# Designing a nanobody against ribosomal protein bS6

The target is small ribosomal subunit protein bS6 from a Clostridiales bacterium.

Target sequence: MSTGYIIISAENAVLGFRNERKPNLSKRRYNMNKYELMYIISCDTAEEKREELIKKFSSYVEAKGGVVEGIDKIGMKKLAYPINFKNEGFYVLMNIQLNPAEVDAMAKLMNITEGIVRQLFVRKEA

Starting nanobody, numbered sequentially rather than by an antibody scheme: QVQLVESGGGLVRTGGSLRLSCAASGSGISLYSMKWYRQAPGLQREWIATISRNGDTNYASSVEGRFTGSRENEETVYLYLNNLEPEDTAVYYCEVSSALLGKSYWGQGTQVTVSS

Folding the sequences together gives this model.
Amino acid sequence: MSTGYIIISAENAVLGFRNERKPNLSKRRYNMNKYELMYIISCDTAEEKREELIKKFSSYVEAKGGVVEGIDKIGMKKLAYPINFKNEGFYVLMNIQLNPAEVDAMAKLMNITEGIVRQLFVRKEA
Amino acid sequence: QVQLVESGGGLVRTGGSLRLSCAASGSGISLYSMKWYRQAPGLQREWIATISRNGDTNYASSVEGRFTGSRENEETVYLYLNNLEPEDTAVYYCEVSSALLGKSYWGQGTQVTVSS
């Protein structure tokens, strides 16, 4: 056992419930920005899967303390330029409030998510 | 260009109801969702409802079940405020924005005051 941590034993675990000094309070987050989040779902993605992806990202925003103000399913549109050998995609516009520190992480998550062709965050004025 | 006018605010007792309206005039924004916000004294503006272009609605948890939004046409939306409480006292605003340009158009607001 290194000097850096408490020995965790059955005795310590037995009384873990007595530690009640940190109430789990939801606090209003400062520094939330409003964004328009446009993302494009592959035309190969079935409608049911598209709905799952939209729910995944709306839930992600809420899990990070943000707010999903609205979701506009714009629909299949031709891309302004080819992306990943595709000329079409399903456009979704999501209006959200999100801590700007979370934007890069969400963008990275979307970039590695199967079915997501592209994403774009545009900051809105309050 | 685009102007938004809210109306229907007023003084009401706790448990009362109001209908707010938002009317857009000018050219060209009927394609976007119209949103309702409110701002109580000393607080930041809070999103409370969205009425999408196709009429779908979405609500903040603080008002869900009590407030109902609807769209009359491309230029007019309503917000029905039911079971009002003193903490609902605020100036209520409607907003519409240009997609992906980051610009918003706001009305001047309508005051709602809920007395205990």
């Amino acid at each position: 056992m290194s000097t850096g941590y408490i020995i965790i034993s059955a005795e310590n675990a037995v009384l873990g419930f007595r530690n009640e000094r940190k109430p789990n309070l939801s606090k209003r987050r400062y520094n939330m920005n409003k964004y328009e989040l446009m993302y494009i779902i592959s035309c190969d993605t079935a409608e049911e899967k598209r709905e799952e992806l939209i729910k995944k990202f709306s839930s992600y925003v809420e899990a990070k303390g943000g707010v999903v103000e609205g979701i506009d399913k714009i629909g299949m549109k031709k891309l302004a330029y080819p992306i990943n050998f595709k000329n079409e995609g399903f456009y979704v516009l999501m209006n959200i409030q999100l801590n700007p520190a979370e934007v890069d992480a969400m963008a990275k998550l979307m970039n590695i998510t199967e079915g997501i062709v592209r994403q774009l965050f545009v900051r809105k004025e309050a | 260009q685009v102007q938004l006018v809210e109306s229907g605010g007023g003084l009401v007792r706790t448990g009362g109801s109001l209908r707010l309206s938002c009317a857009a005039s000018g050219s060209g924004i009927s394609l976007y969702s119209m949103k309702w916000y409110r701002q109580a004294p000393g607080l930041q503006r809070e999103w409370i409802a969205t009425i999408s272009r196709n009429g779908d609605t979405n609500y903040a948890s603080s008002v869900e079940g009590r407030f109902t939004g609807s769209r009359e046409n491309e230029e007019t939306v309503y917000l029905y405020l039911n079971n009002l409480e003193p903490e609902d006292t605020a100036v209520y605003y409607c907003e519409v924005s240009s997609a992906l340009l980051g610009k918003s158009y706001w009305g001047q607001g309508t005051q709602v005051t809920v007395s205990s």

Every structure and effect here comes from computational prediction, with nothing measured in a lab.

## CDR2 and the base of CDR3

Q: What does S52R, in the binder's CDR2, do to the starting design?

A: It is predicted to diminish binding. S52 only grazes target I71 and D72, and with arginine the nanobody cannot be placed reliably. The nearby acid might seem inviting, but arginine is perhaps too bulky here. The starting design remains the incumbent, the best so far.

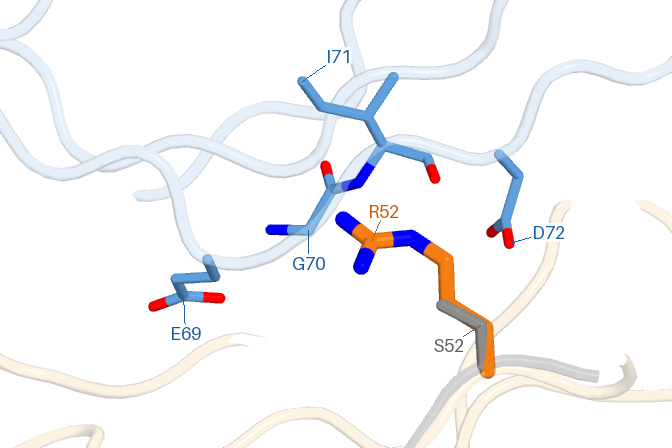
S52R overlaid on the earlier pose near target E69, G70, I71 and D72, with the old side chain gray, the new one orange and target residues blue. The close-ups each come from a single predicted structure, whose polar contacts are dashed; a bond that most other predictions lack is treated as absent in the text.

Q: How does the CDR3 replacement E95L fare?

A: The modelled interaction gets weaker, so E95 stays. Its carboxylate forms a salt bridge with target K124, which leucine cannot do. Losing that charge partner may explain why the variant finds no convincing pose.

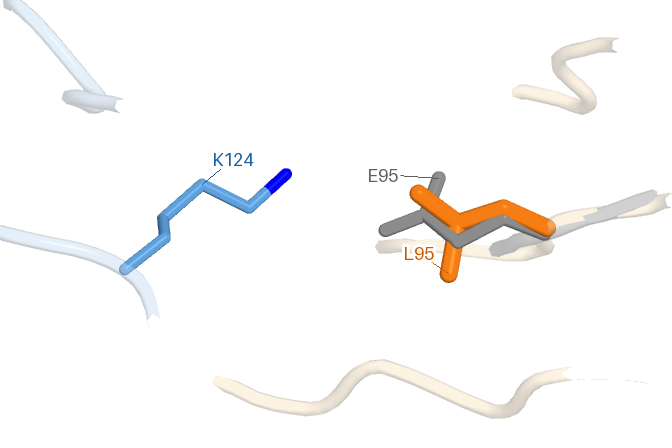
E95L overlaid on the earlier pose, beside target K124.

Q: What about S97A, further along CDR3?

A: Predicted binding diminishes, and the incumbent stands. S97 hydrogen-bonds to target K124, whereas alanine has no hydroxyl and leaves the pose uncertain. Together with the previous round, this suggests that the lysine needs polar partners.

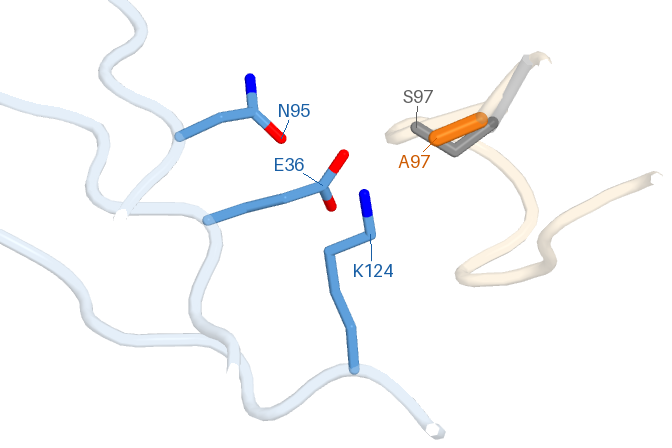
S97A overlaid on the earlier pose, with target E36, N95 and K124.

## The CDR3 tip and CDR2

Q: What follows from L101S, at the tip of CDR3?

A: It is predicted to boost binding and enters the incumbent. L101 only brushes target E36, and serine likewise makes just glancing contact with target E36 and V122. The gain appears next door, where binder L100 now rests against target L120 and V122. A smaller neighbour may let that leucine settle onto the hydrophobic patch.

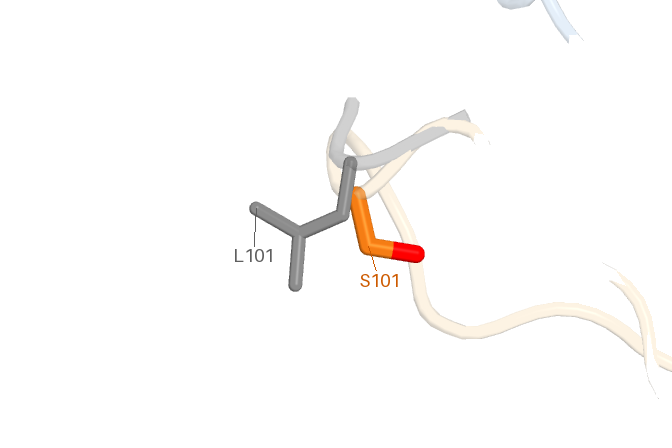
L101S, with the old binder overlaid on the new pose and no target residue near enough to draw.

Q: And if the same position changes again, with S101N?

A: The modelled interaction gets much weaker, so serine is retained. Its light touches on target E36 and V122 do not explain why asparagine leaves no dependable pose. Since serine outperforms both larger residues, size may matter more than polarity.

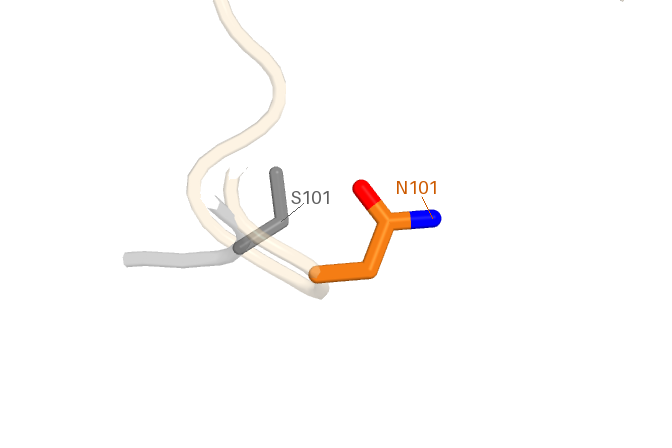
S101N overlaid on the earlier pose, with no target residue near enough to draw.

Q: How does R53S/L100D, spanning CDR2 and CDR3, turn out?

A: Predicted binding diminishes sharply, and the pair is dropped. In the incumbent, R53 skims target D72, while L100 lies against target M38, L120 and V122 and hydrogen-bonds through its backbone to target E36. The variant cannot be placed with confidence. A charge on that greasy patch is a plausible cause, though neither replacement is tested alone.

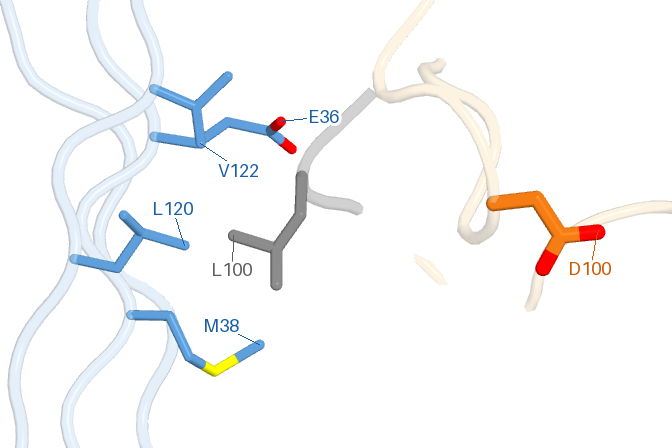
L100D overlaid on the earlier pose, with target E36, M38, L120 and V122.

Q: What does S52G/S98Q do in those same loops?

A: The modelled interaction gets stronger, and both replacements carry forward. S52 grazes target I71, while glycine has no consistent contact; serine and glutamine at binder position 98 each just brush target E36. Binder L100 even loses its packing against target L120. These contacts do not explain the gain, and neither replacement can claim it alone.

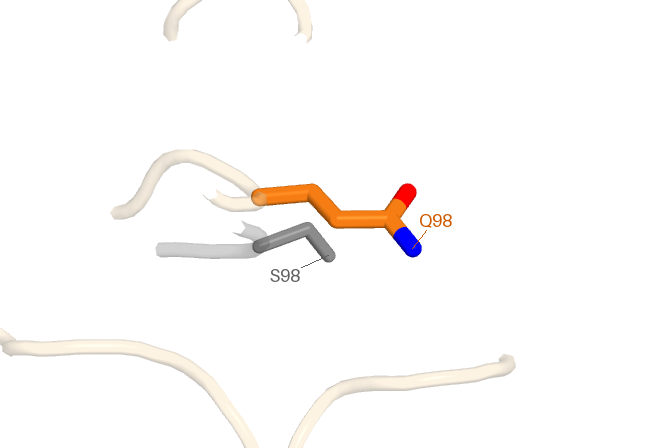
S98Q, with no target residue near enough to draw.

Q: What happens with T50I in CDR2?

A: It is predicted to diminish binding greatly, so T50 stays. Threonine hydrogen-bonds to the backbone of target E69, in a strand. Isoleucine is similarly branched but larger and lacks the hydroxyl, which probably accounts for the loss of a reliable pose.

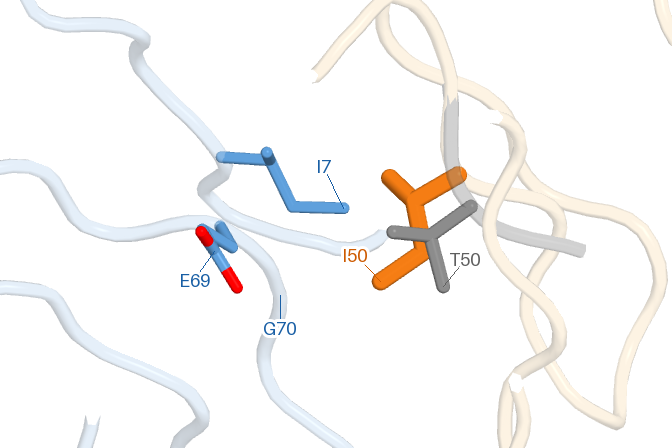
T50I, with target I7, E69 and G70.

Q: How does the incumbent respond to R53M/L100I?

A: The modelled interaction becomes far weaker, and neither replacement is kept. By now binder R53 forms a salt bridge with target D72, while L100 retains its contacts with target E36 and M38. Methionine removes the charge and isoleucine branches closer to the backbone; either could be why the pose becomes uncertain.

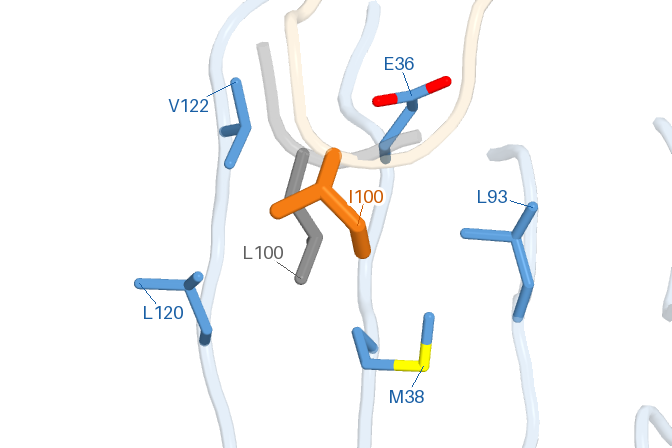
L100I, with target E36, M38, L93, L120 and V122.

Q: What comes of L100A/G102R, both in CDR3?

A: Predicted binding diminishes steeply, leaving the incumbent unchanged. L100 covers target M38, and G102 shares a backbone-to-backbone hydrogen bond with target E125; the variant has no trustworthy pose. Alanine may fall short of the methionine, and arginine may crowd the loop, but this round cannot separate them.

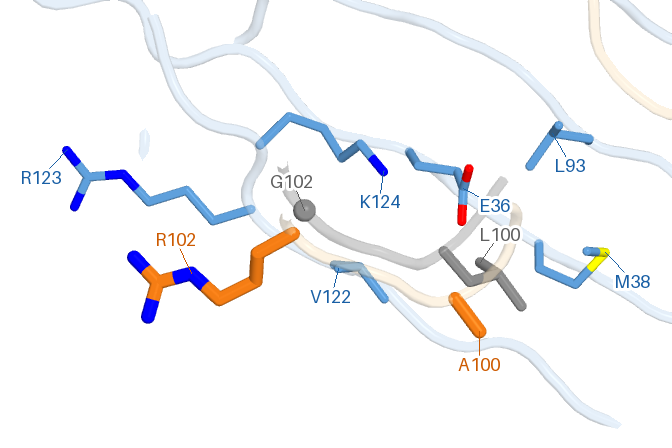
L100A/G102R, with target E36, M38, L93, V122, R123 and K124.

## The three loops against the target's strands

Q: What is the effect of S33L in CDR1?

A: It is predicted to boost binding and joins the incumbent. S33 hydrogen-bonds to target D72 in the starting design but has no stable contact by this round. Leucine reaches target G70, D72 and N95, apparently filling space that serine leaves empty. Elsewhere, the backbones of binder S101 and G102 gain hydrogen bonds to target E36.

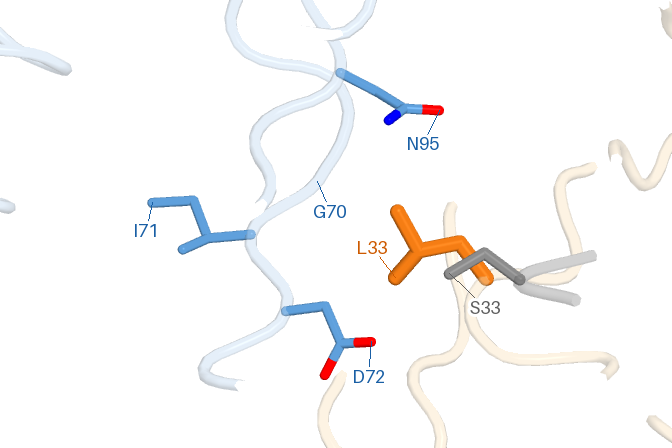
S33L, with target G70, I71, D72 and N95.

Q: What does L100A do by itself?

A: The modelled interaction gets much weaker, so leucine stays. Alanine preserves the backbone hydrogen bond to target E36 but loses the packing against target M38. This points to the side chain's hydrophobic contact as the position's main contribution.

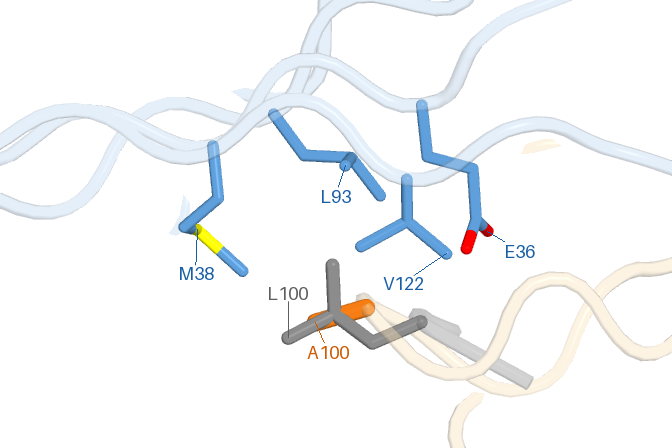
L100A, with target E36, M38, L93 and V122.

Q: Where does R53Y/S97D lead?

A: Predicted binding is greatly diminished, and the pair is discarded. The incumbent's R53 pairs with target D72, and its S97 hydrogen-bonds to target K124; the variant's placement is unresolved. Tyrosine cannot form the salt bridge, and aspartate, although attracted to lysine, may be repelled by target E36 or binder E95. Either replacement could be responsible.

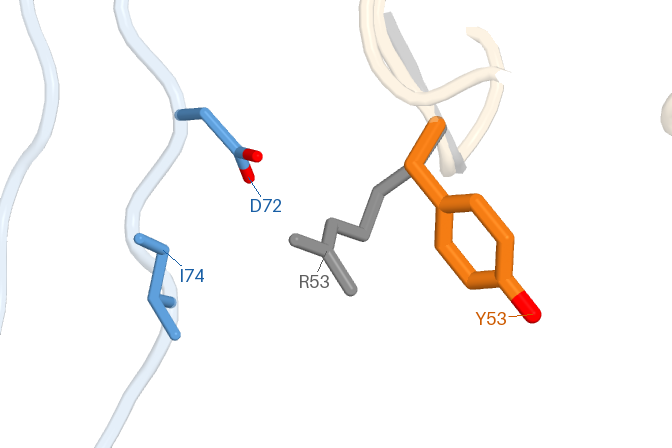
R53Y overlaid on the earlier pose, with target D72 and I74.

Q: How does L100P fare at the CDR3 tip?

A: The modelled interaction gets stronger, and proline is adopted. It keeps leucine's packing against target M38 but, having no backbone NH, gives up the hydrogen bond to target E36. Binder Y32 now nestles against target I74 and L93, and binder N58 against target E69, while binder Y37 and S97 lose hydrogen bonds to target E69 and K124, respectively. The ring may stiffen the loop while supplying the contact that alanine misses.

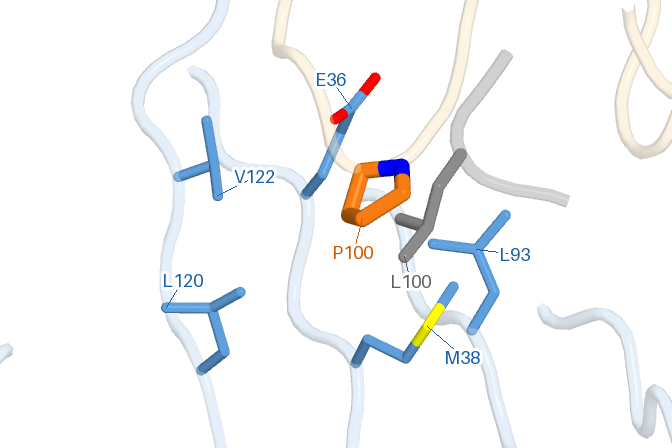
L100P, with target E36, M38, L93, L120 and V122.

Q: What does K35R do in CDR1?

A: It is predicted to diminish binding severely, so lysine remains. K35 forms a salt bridge with target E69 and both hydrogen-bonds to and lies against target N95, close to the like charge of target K124. Arginine yields no reliable pose, perhaps because its broader head fits poorly among these neighbours.

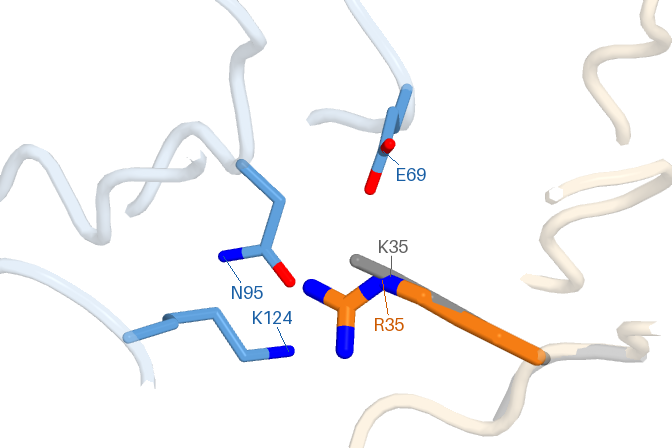
K35R overlaid on the earlier pose, with target E69, N95 and K124.

## The whole interface

The best design carries S33L/S52G/S98Q/L100P/L101S. Its modelled interaction is far stronger than the starting design's, and its interface is confidently predicted.

Final sequence: QVQLVESGGGLVRTGGSLRLSCAASGSGISLYLMKWYRQAPGLQREWIATIGRNGDTNYASSVEGRFTGSRENEETVYLYLNNLEPEDTAVYYCEVSQAPSGKSYWGQGTQVTVSS

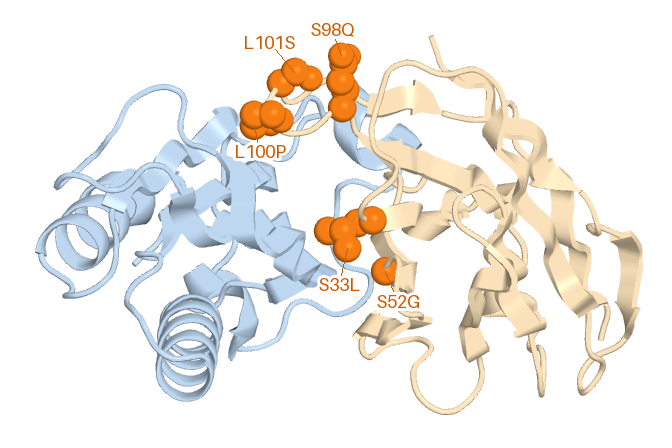
The final complex, with the target pale blue, the binder pale orange and side chains that differ from the start as orange spheres.

The predictions favor a binder that matches the charges on this target's strands: K35 for target E69, R53 for target D72 and E95 for target K124, although R53 is never replaced alone. They also favor small hydroxyl side chains at binder positions 50 and 97, which in the final model bond to the target's E69 backbone and to target E36, respectively. The backbones of binder S101 and G102 engage that same E36.

For packing, the predictions favor leucine at binder position 33, supported by Y32, W47 and A99, and a nonpolar residue at 100 that reaches target M38, with proline ahead of leucine. Small residues appear to suit binder positions 52 and 101. The choices they disfavor are arginine at 35 or 52, nonpolar replacements at 50, 95 or 97, alanine at 100 and asparagine at 101.